# Mutating a minibinder against Phd_YefM

The target was a Pasteurellaceae protein of the Phd_YefM family, and the starting design was a helical minibinder of 77 residues.

Target sequence: MTAITIPQFEEVTSKQFQSEFGRIVDIVKGKTPVAITQYGRPTMVLFPYDQAVEARRLLAKQRLLEMLAERDKNPPAALAEITLEELDKMIDEERNAL

Starting binder: MSLKEQLDAAIKAAASGDLSPAEIAKAFALIVLGLSPEERKEALKDPEVRIPLRVILRNGFTPEEQKLFYEFLGIPQ

Predicted starting complex, target first:
């Protein structure tokens, strides 16, 4: 038993996942991630879909903040030479491609 | 201040020449990164927000950076 606990995922074996699929799905849909172990080692974690999507968005935010910190050295291309009419036209063309 | 008002102010400053291109891109990035989940959803529905969003991203950021912004916003590439 660990003397200091950090919150960990609830663990189930791959055999339990196969035999108790509905119960484990209900736990994960209840917003609790579940780790699956294989041969006594954790190999994957089931996350609620919305939590996984939000984690990916937070990582993108972190990468963008890093990019902003570096921009003083190499500023991006300017907007100054494009009219608002040209901007609107470009967007309408892209909307039609969707 | 609403997201539309923040974006409108950034566009006006760009049009008047008050901000450098780098300052406009940074201000825009900070506005986008500050959006709540609800604001992100609302911004993507409003053409008055979406049009400046796409254009500023295309002209102010590399393709790799644009991909990160769309990933943050929840738009497929």
């Amino acid at each position: 038993m660990t003397a200091i606990t950090i919150p960990q995922f609830e663990e189930v074996t791959s055999k339990q996942f196969q035999s108790e699929f509905g119960r484990i799905v209900d736990i994960v849909k209840g917003k609790t991630p579940v780790a699956i172990t294989q041969y006594g080692r954790p190999t994957m974690v089931l996350f609620p879909y919305d939590q996984a999507v939000e984690a990916r968005r937070l990582l993108a935010k972190q990468r963008l903040l890093e990019m902003l910190a570096e921009r003083d050295k190499n500023p991006p291309a300017a907007l100054a030479e494009i009219t608002l009419e040209e901007l609107d036209k470009m967007i309408d063309e892209e909307r039609n491609a969707l | 201040m609403s997201l539309k008002e923040q974006l409108d102010a950034a566009i006006k400053a760009a049009a008047s020449g008050d901000l450098s291109p780098a300052e406009i891109a940074k201000a825009f990035a900070l506005i986008v990164l500050g959006l709540s989940p609800e604001e992100r959803k609302e911004a993507l529905k409003d053409p008055e927000v979406r049009i400046p969003l796409r254009v500023i991203l295309r002209n102010g950021f590399t393709p790799e950076e644009q991909k990160l912004f769309y990933e943050f916003l929840g738009i497929p590439q």

No binding was measured: every structure and outcome here was computed.

The binder initially engaged the target mainly through three helices. On helix 2, Ala29, Leu30 and Leu33 covered the target's Lys61, Leu64, Leu65 and Leu68. Helix 4 reached target Ile82, Ile91 and Glu94. Helix 5 laid Leu68, Phe69 and Phe72 along the target from Arg57 to Leu64, while its Glu65 and Glu71 formed salt bridges with target Arg71 and Arg56, respectively.

Each step mutated the reference, the best binder so far, and was compared with it.

## Step 1: G60T, F69L, F72R

Together, G60T, F69L and F72R reduced predicted binding. Binder Gly60 had hydrogen-bonded through its backbone to target Arg71, and the two phenylalanines had rested against target Leu64, Arg57 and Lys61. Losing both rings may have hurt, but the variant could not be placed reliably and no mutation could be blamed alone.

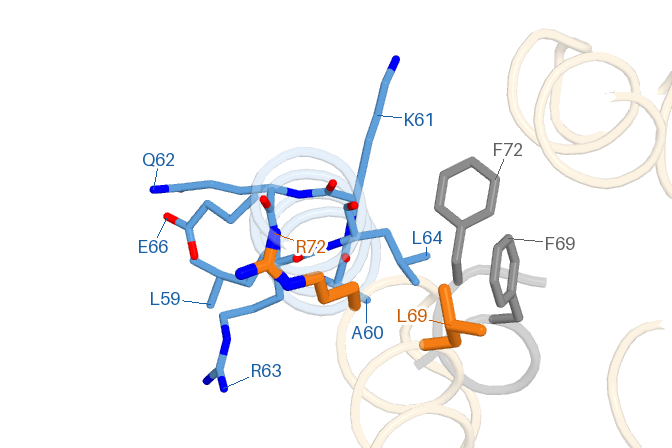
F72R and F69L overlaid on the earlier pose near target Ala60, Lys61 and Leu64, with old side chains gray, new ones orange and target residues blue. Each close-up shows one of several predicted models, with close polar atoms joined by dashes; the text goes by what most predictions agree on, which may be fewer bonds.

## Step 2: I56F

I56F left predicted binding unchanged. This helix 4 isoleucine had no consistent partner, and the larger phenylalanine only grazed target Leu87, probably burying little extra surface. The reference kept isoleucine.

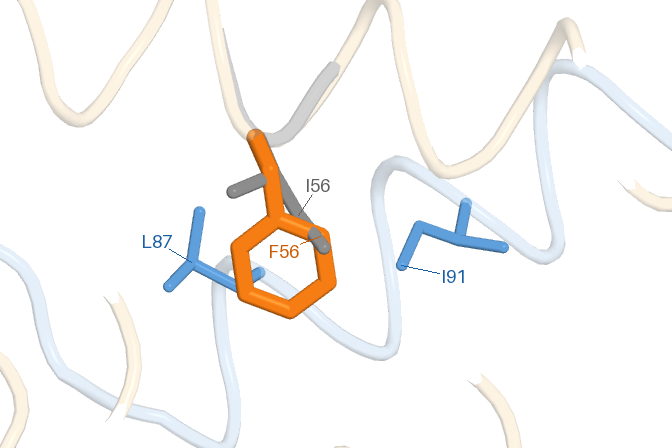
I56F near target Leu87 and Ile91, with the old binder overlaid on the new pose.

## Step 3: E71P

E71P was predicted to weaken binding. Binder Glu71 had paired with target Arg56 and touched target Ala60. Proline lacks both the charge and the backbone hydrogen a helix uses, so it may have disturbed helix 5, though the variant's placement was uncertain.

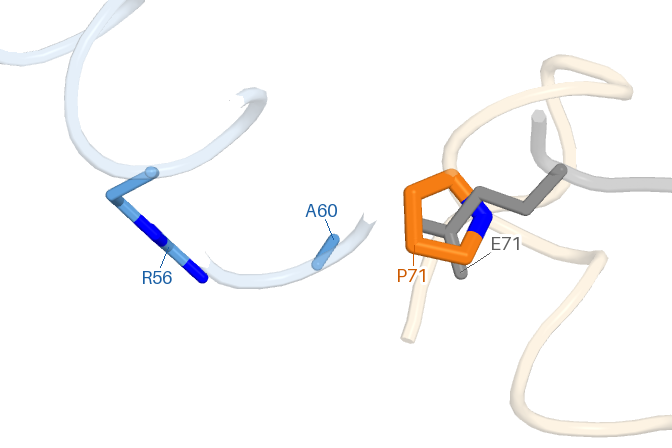
E71P beside target Arg56 and Ala60.

## Step 4: F72Y

With F72Y, predicted binding stayed about the same. Binder Phe72 had lain against target Arg57 and Lys61. Tyrosine preserves the aromatic ring, a plausible reason for the tolerance, but its contacts could not be modelled with confidence.

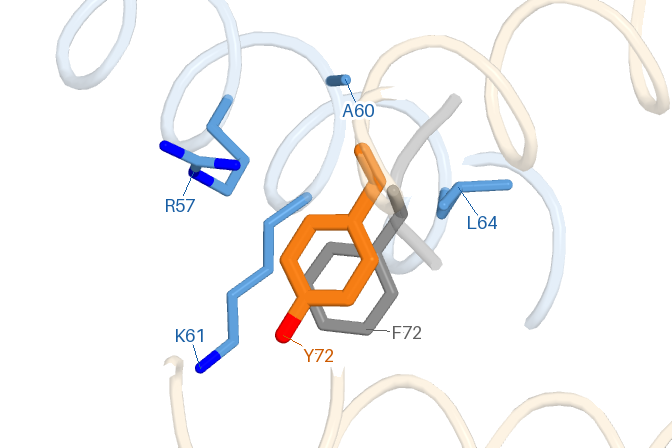
F72Y among target Arg57, Ala60, Lys61 and Leu64.

## Step 5: N59I

N59I improved predicted binding and entered the reference. On helix 4, asparagine had touched target Ile82, whereas isoleucine met target Leu79 and Met90. A nonpolar side chain probably suited this greasy patch better than an amide, even though binder Ile51 lost contact with target Ile91.

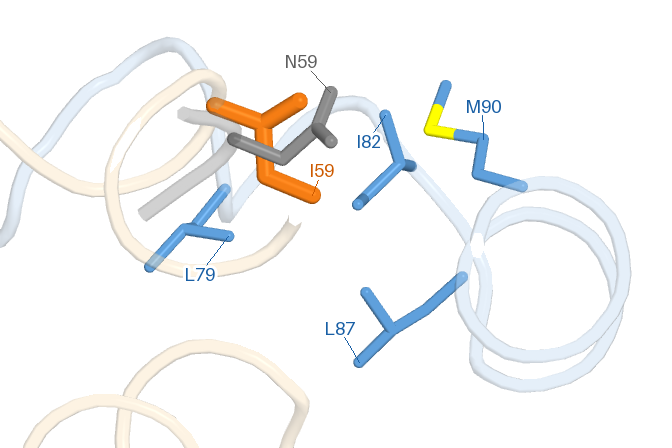
N59I near target Leu79, Ile82, Leu87 and Met90, with the old binder overlaid on the new pose.

## Step 6: A25V, I51Q, F69Y

The combination of A25V, I51Q and F69Y reduced predicted binding. Binder Ala25 had skimmed target Leu79, binder Ile51 had contacted target Glu94, Arg95 and Leu98, and binder Phe69 had covered target Leu64. Added polarity at packing positions may have been costly, but no dependable arrangement emerged and the effects were inseparable.

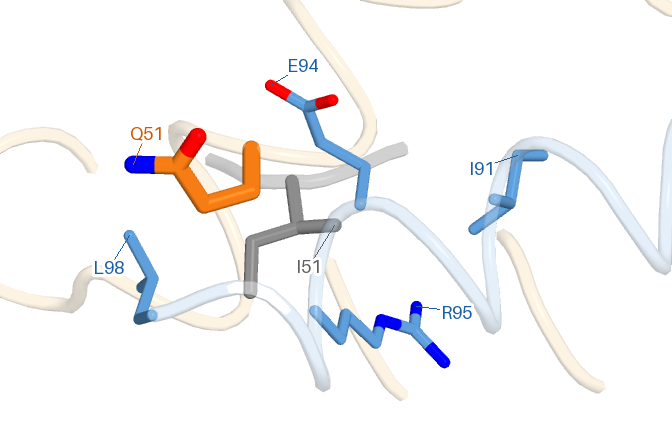
I51Q beside target Ile91, Glu94, Arg95 and Leu98.

## Step 7: E48K

E48K made no appreciable difference to predicted binding. Reversing this charge on helix 4 removed a salt bridge to target Arg95, and lysine found no lasting partner. The bridge apparently contributed little.

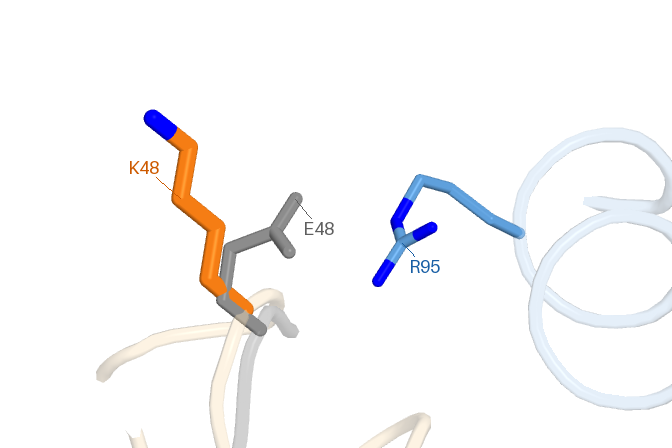
E48K beside target Arg95.

## Step 8: G60F

G60F was predicted to strengthen binding and was carried forward. At the end of helix 4, phenylalanine kept glycine's backbone hydrogen bond to target Arg71 and added packing against target Leu79 and Ile82. Binder Ile59 also gained target Ile82, and binder Phe61 gained target Met67. The extra hydrophobic coverage seemingly outweighed losses elsewhere, including binder Leu33's backbone bond to target Lys61.

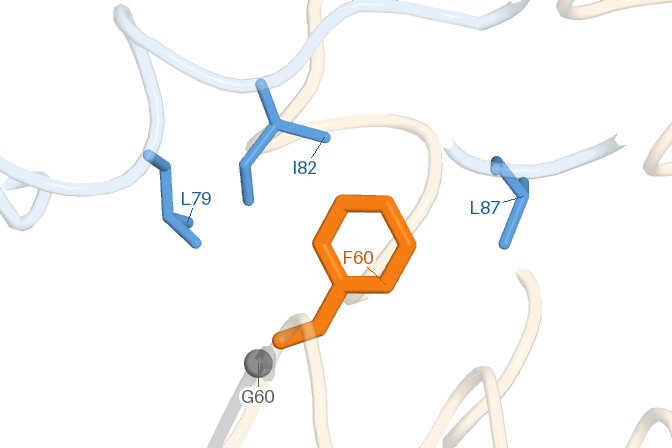
G60F with target Leu79, Ile82 and Leu87.

## Step 9: P21I

After P21I, predicted binding was essentially unchanged. The helix 2 proline had rested on target Leu79, while isoleucine merely brushed target Glu81. Contacts elsewhere were both gained and lost, perhaps balancing out.

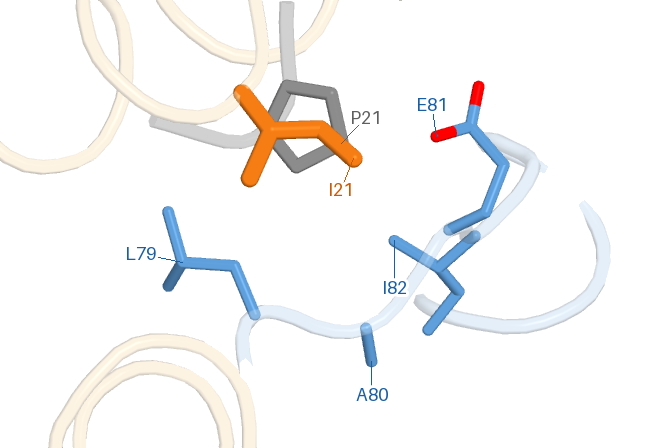
P21I near target Leu79, Ala80, Glu81 and Ile82.

## Step 10: I51L, V55E

I51L with V55E left predicted binding about level. Binder residue 51 traded packing against target Glu94 and Arg95 for a faint touch on target Leu98. Binder residue 55 kept target Glu94 but lost target Met90 and Ile91. The thinner contacts did not explain the neutral result.

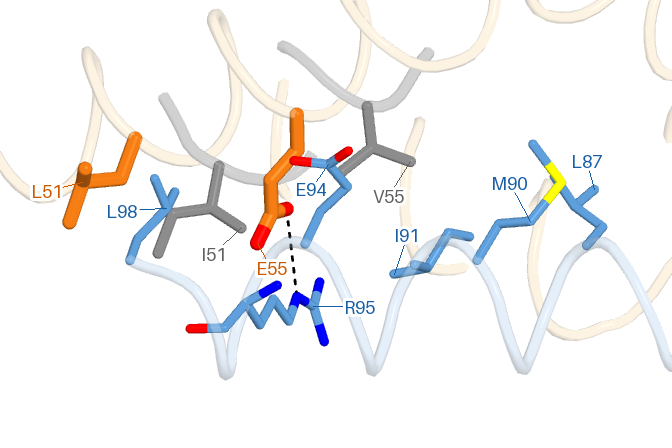
V55E and I51L near target Met90, Ile91, Glu94, Arg95 and Leu98.

## Step 11: K26I

K26I had no clear effect on predicted binding. On helix 2, a salt bridge to target Asp72 gave way to packing against target Arg71. Binder Ala29 and Leu30 lost target Leu68, while polar contacts to target Lys61 and Glu54 returned, suggesting an even exchange.

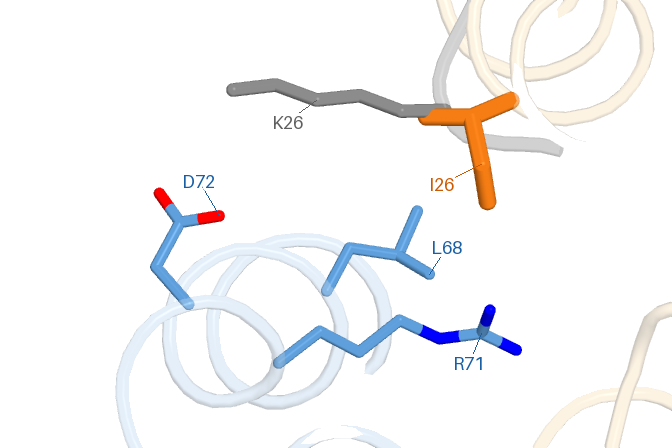
K26I beside target Leu68, Arg71 and Asp72.

## Step 12: P52K, G74Q

P52K and G74Q jointly improved predicted binding, giving a new reference. On helix 4, Lys52 gave up proline's contact with target Ile91. In the binder's tail, Gln74 settled against target Arg57, which glycine had scarcely reached. Target Leu84 switched from binder Ala14 to Ala15. Either the tail contact or a more regular helix could have helped.

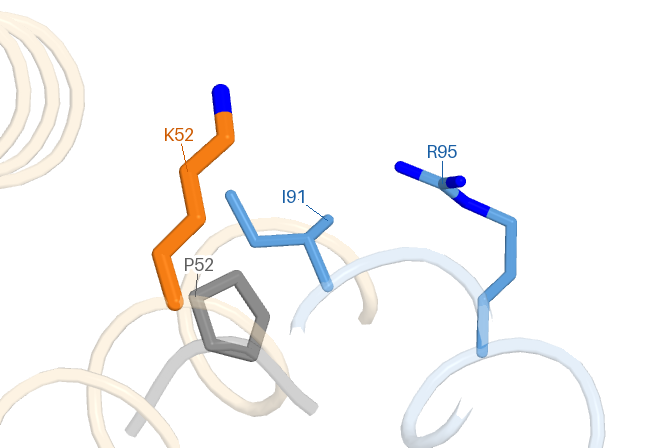
P52K near target Ile91 and Arg95.

## Step 13: L33Y

L33Y reduced predicted binding. Like leucine, tyrosine contacted target Lys61, Leu64 and Leu65, but its helix 2 neighbours Ala29 and Leu30 came off target Leu68. The bulkier, more polar side chain may have upset a close fit, despite new contacts elsewhere.

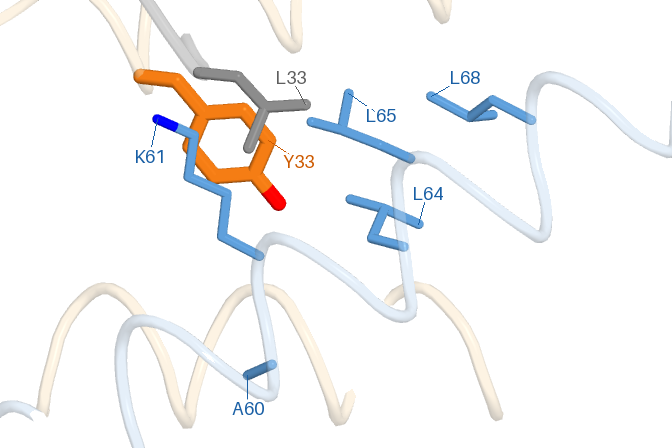
L33Y among target Lys61, Leu64, Leu65 and Leu68.

## Step 14: R40A, V55A, E71W

R40A, V55A and E71W together were predicted to strengthen binding, and all were kept. Binder residue 40 had no stable contact before or after. The smaller binder Ala55 retained target Met90 and Ile91 but released target Glu94. Binder Trp71 replaced the salt bridge to target Arg56 with packing, plausibly because a broad ring suits arginine's flat charged group. Binder Leu35 and Pro37 also engaged target Arg57. No mutation's share was isolated.

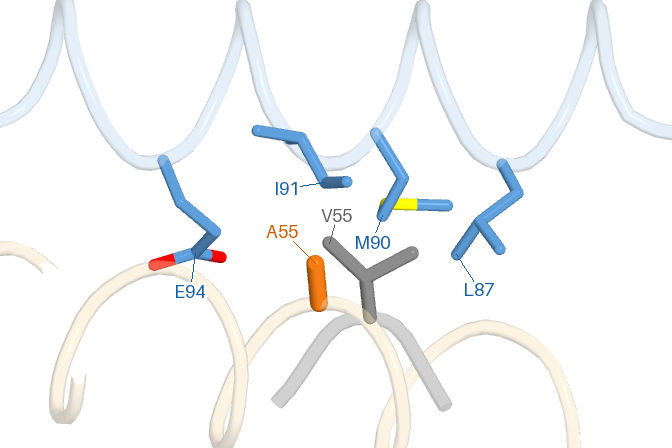
V55A with target Leu87, Met90, Ile91 and Glu94.

## Step 15: E48Y

With E48Y, predicted binding was reduced. The salt bridge to target Arg95 became a glancing contact, and binder Arg58 lost its bridge to target Glu93. Since E48K had broken the Arg95 bridge without penalty, the ring itself or the altered reference may have mattered.

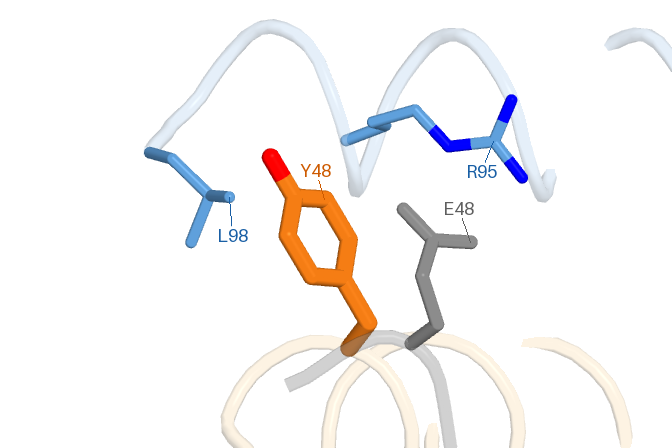
E48Y beside target Arg95 and Leu98.

## Step 16: F72Y

F72Y, repeated on the current reference, again left predicted binding unchanged. Tyrosine preserved the packing against target Arg57 and Lys61 and the backbone bond to that arginine. An additional hydrogen bond to it brought no evident benefit, suggesting that the shared ring mattered more.

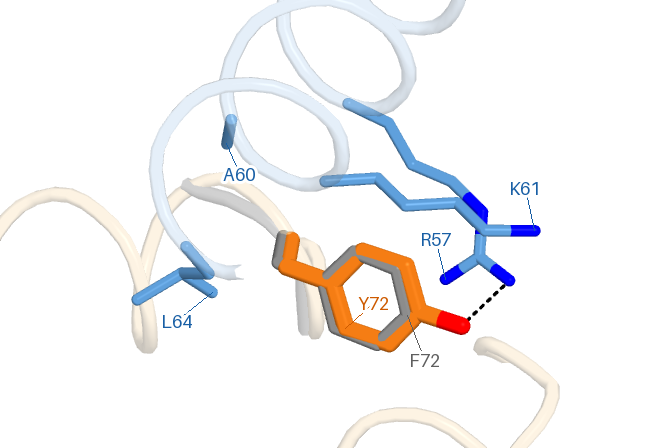
F72Y with target Arg57, Ala60, Lys61 and Leu64.

## Step 17: L35Q, P47V, F69M

Under L35Q, P47V and F69M, predicted binding held steady. Binder loop residue 35 still bonded to target Arg57 through its backbone, and binder residue 47 still only skirted target Leu98. Binder Met69 kept target Leu64 but lost target Met67, so a flexible nonpolar chain seemed adequate in this combination.

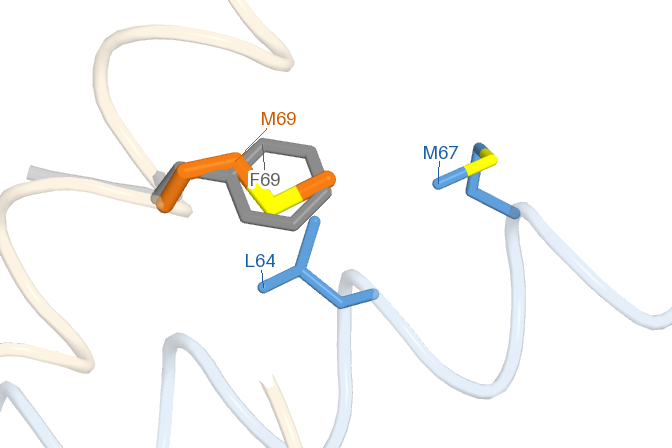
F69M beside target Leu64 and Met67.

## Step 18: I11V

I11V produced no notable change in predicted binding. On helix 1, isoleucine had only just reached target Leu87 and Ile91, so the shorter valine probably lost little by falling out of contact.

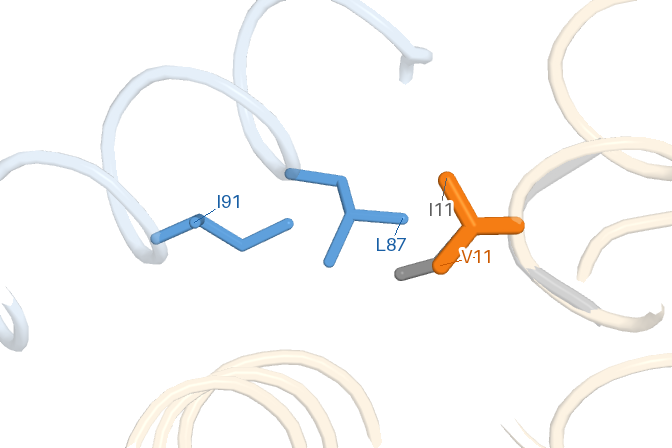
I11V near target Leu87 and Ile91.

## The final reference

The best design came from step 14 and carried R40A, P52K, V55A, N59I, G60F, E71W and G74Q. Its predicted binding was greatly improved over the start, and its interface was modelled confidently.

Final binder: MSLKEQLDAAIKAAASGDLSPAEIAKAFALIVLGLSPEEAKEALKDPEVRIKLRAILRIFFTPEEQKLFYWFLQIPQ

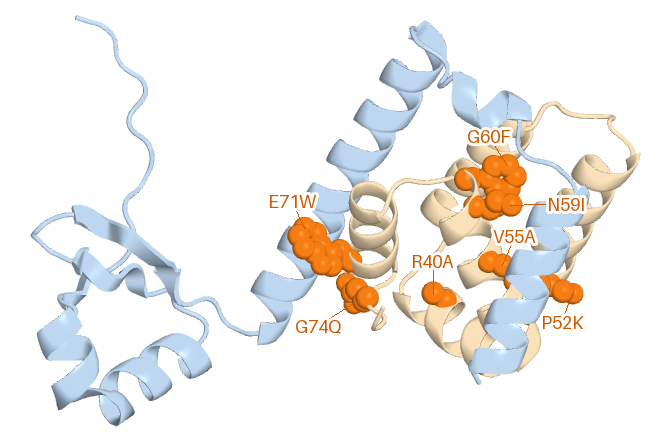
The final complex, with the target pale blue, the binder pale orange and side chains differing from the start as orange spheres.

## What this target wants

The predictions favored hydrophobic side chains at binder positions 59 and 60, facing the target patch around Leu79, Ile82 and Leu87. Isoleucine and phenylalanine there were the only individually isolated gains. The target's Leu64, Leu65, Met67 and Leu68 formed another nonpolar surface, covered by binder Ala29, Leu30, Leu33, Phe61 and Phe69.

Near target Arg56 and Arg57, the favored design placed aromatic rings at binder positions 71 and 72, with phenylalanine or tyrosine serving at 72. Binder Trp71, Ala40, Ala55, Lys52 and Gln74 were supported only in combinations. Binder Glu65 kept its salt bridge to target Arg71, and binder Arg54 and Arg58 paired with target Glu94, whereas the bridges from binder positions 26 and 48 appeared replaceable.

The predictions disfavored proline at binder position 71 and tyrosine at 33 or 48, as well as the combinations that put arginine at 72 or polar groups at 51 and 69.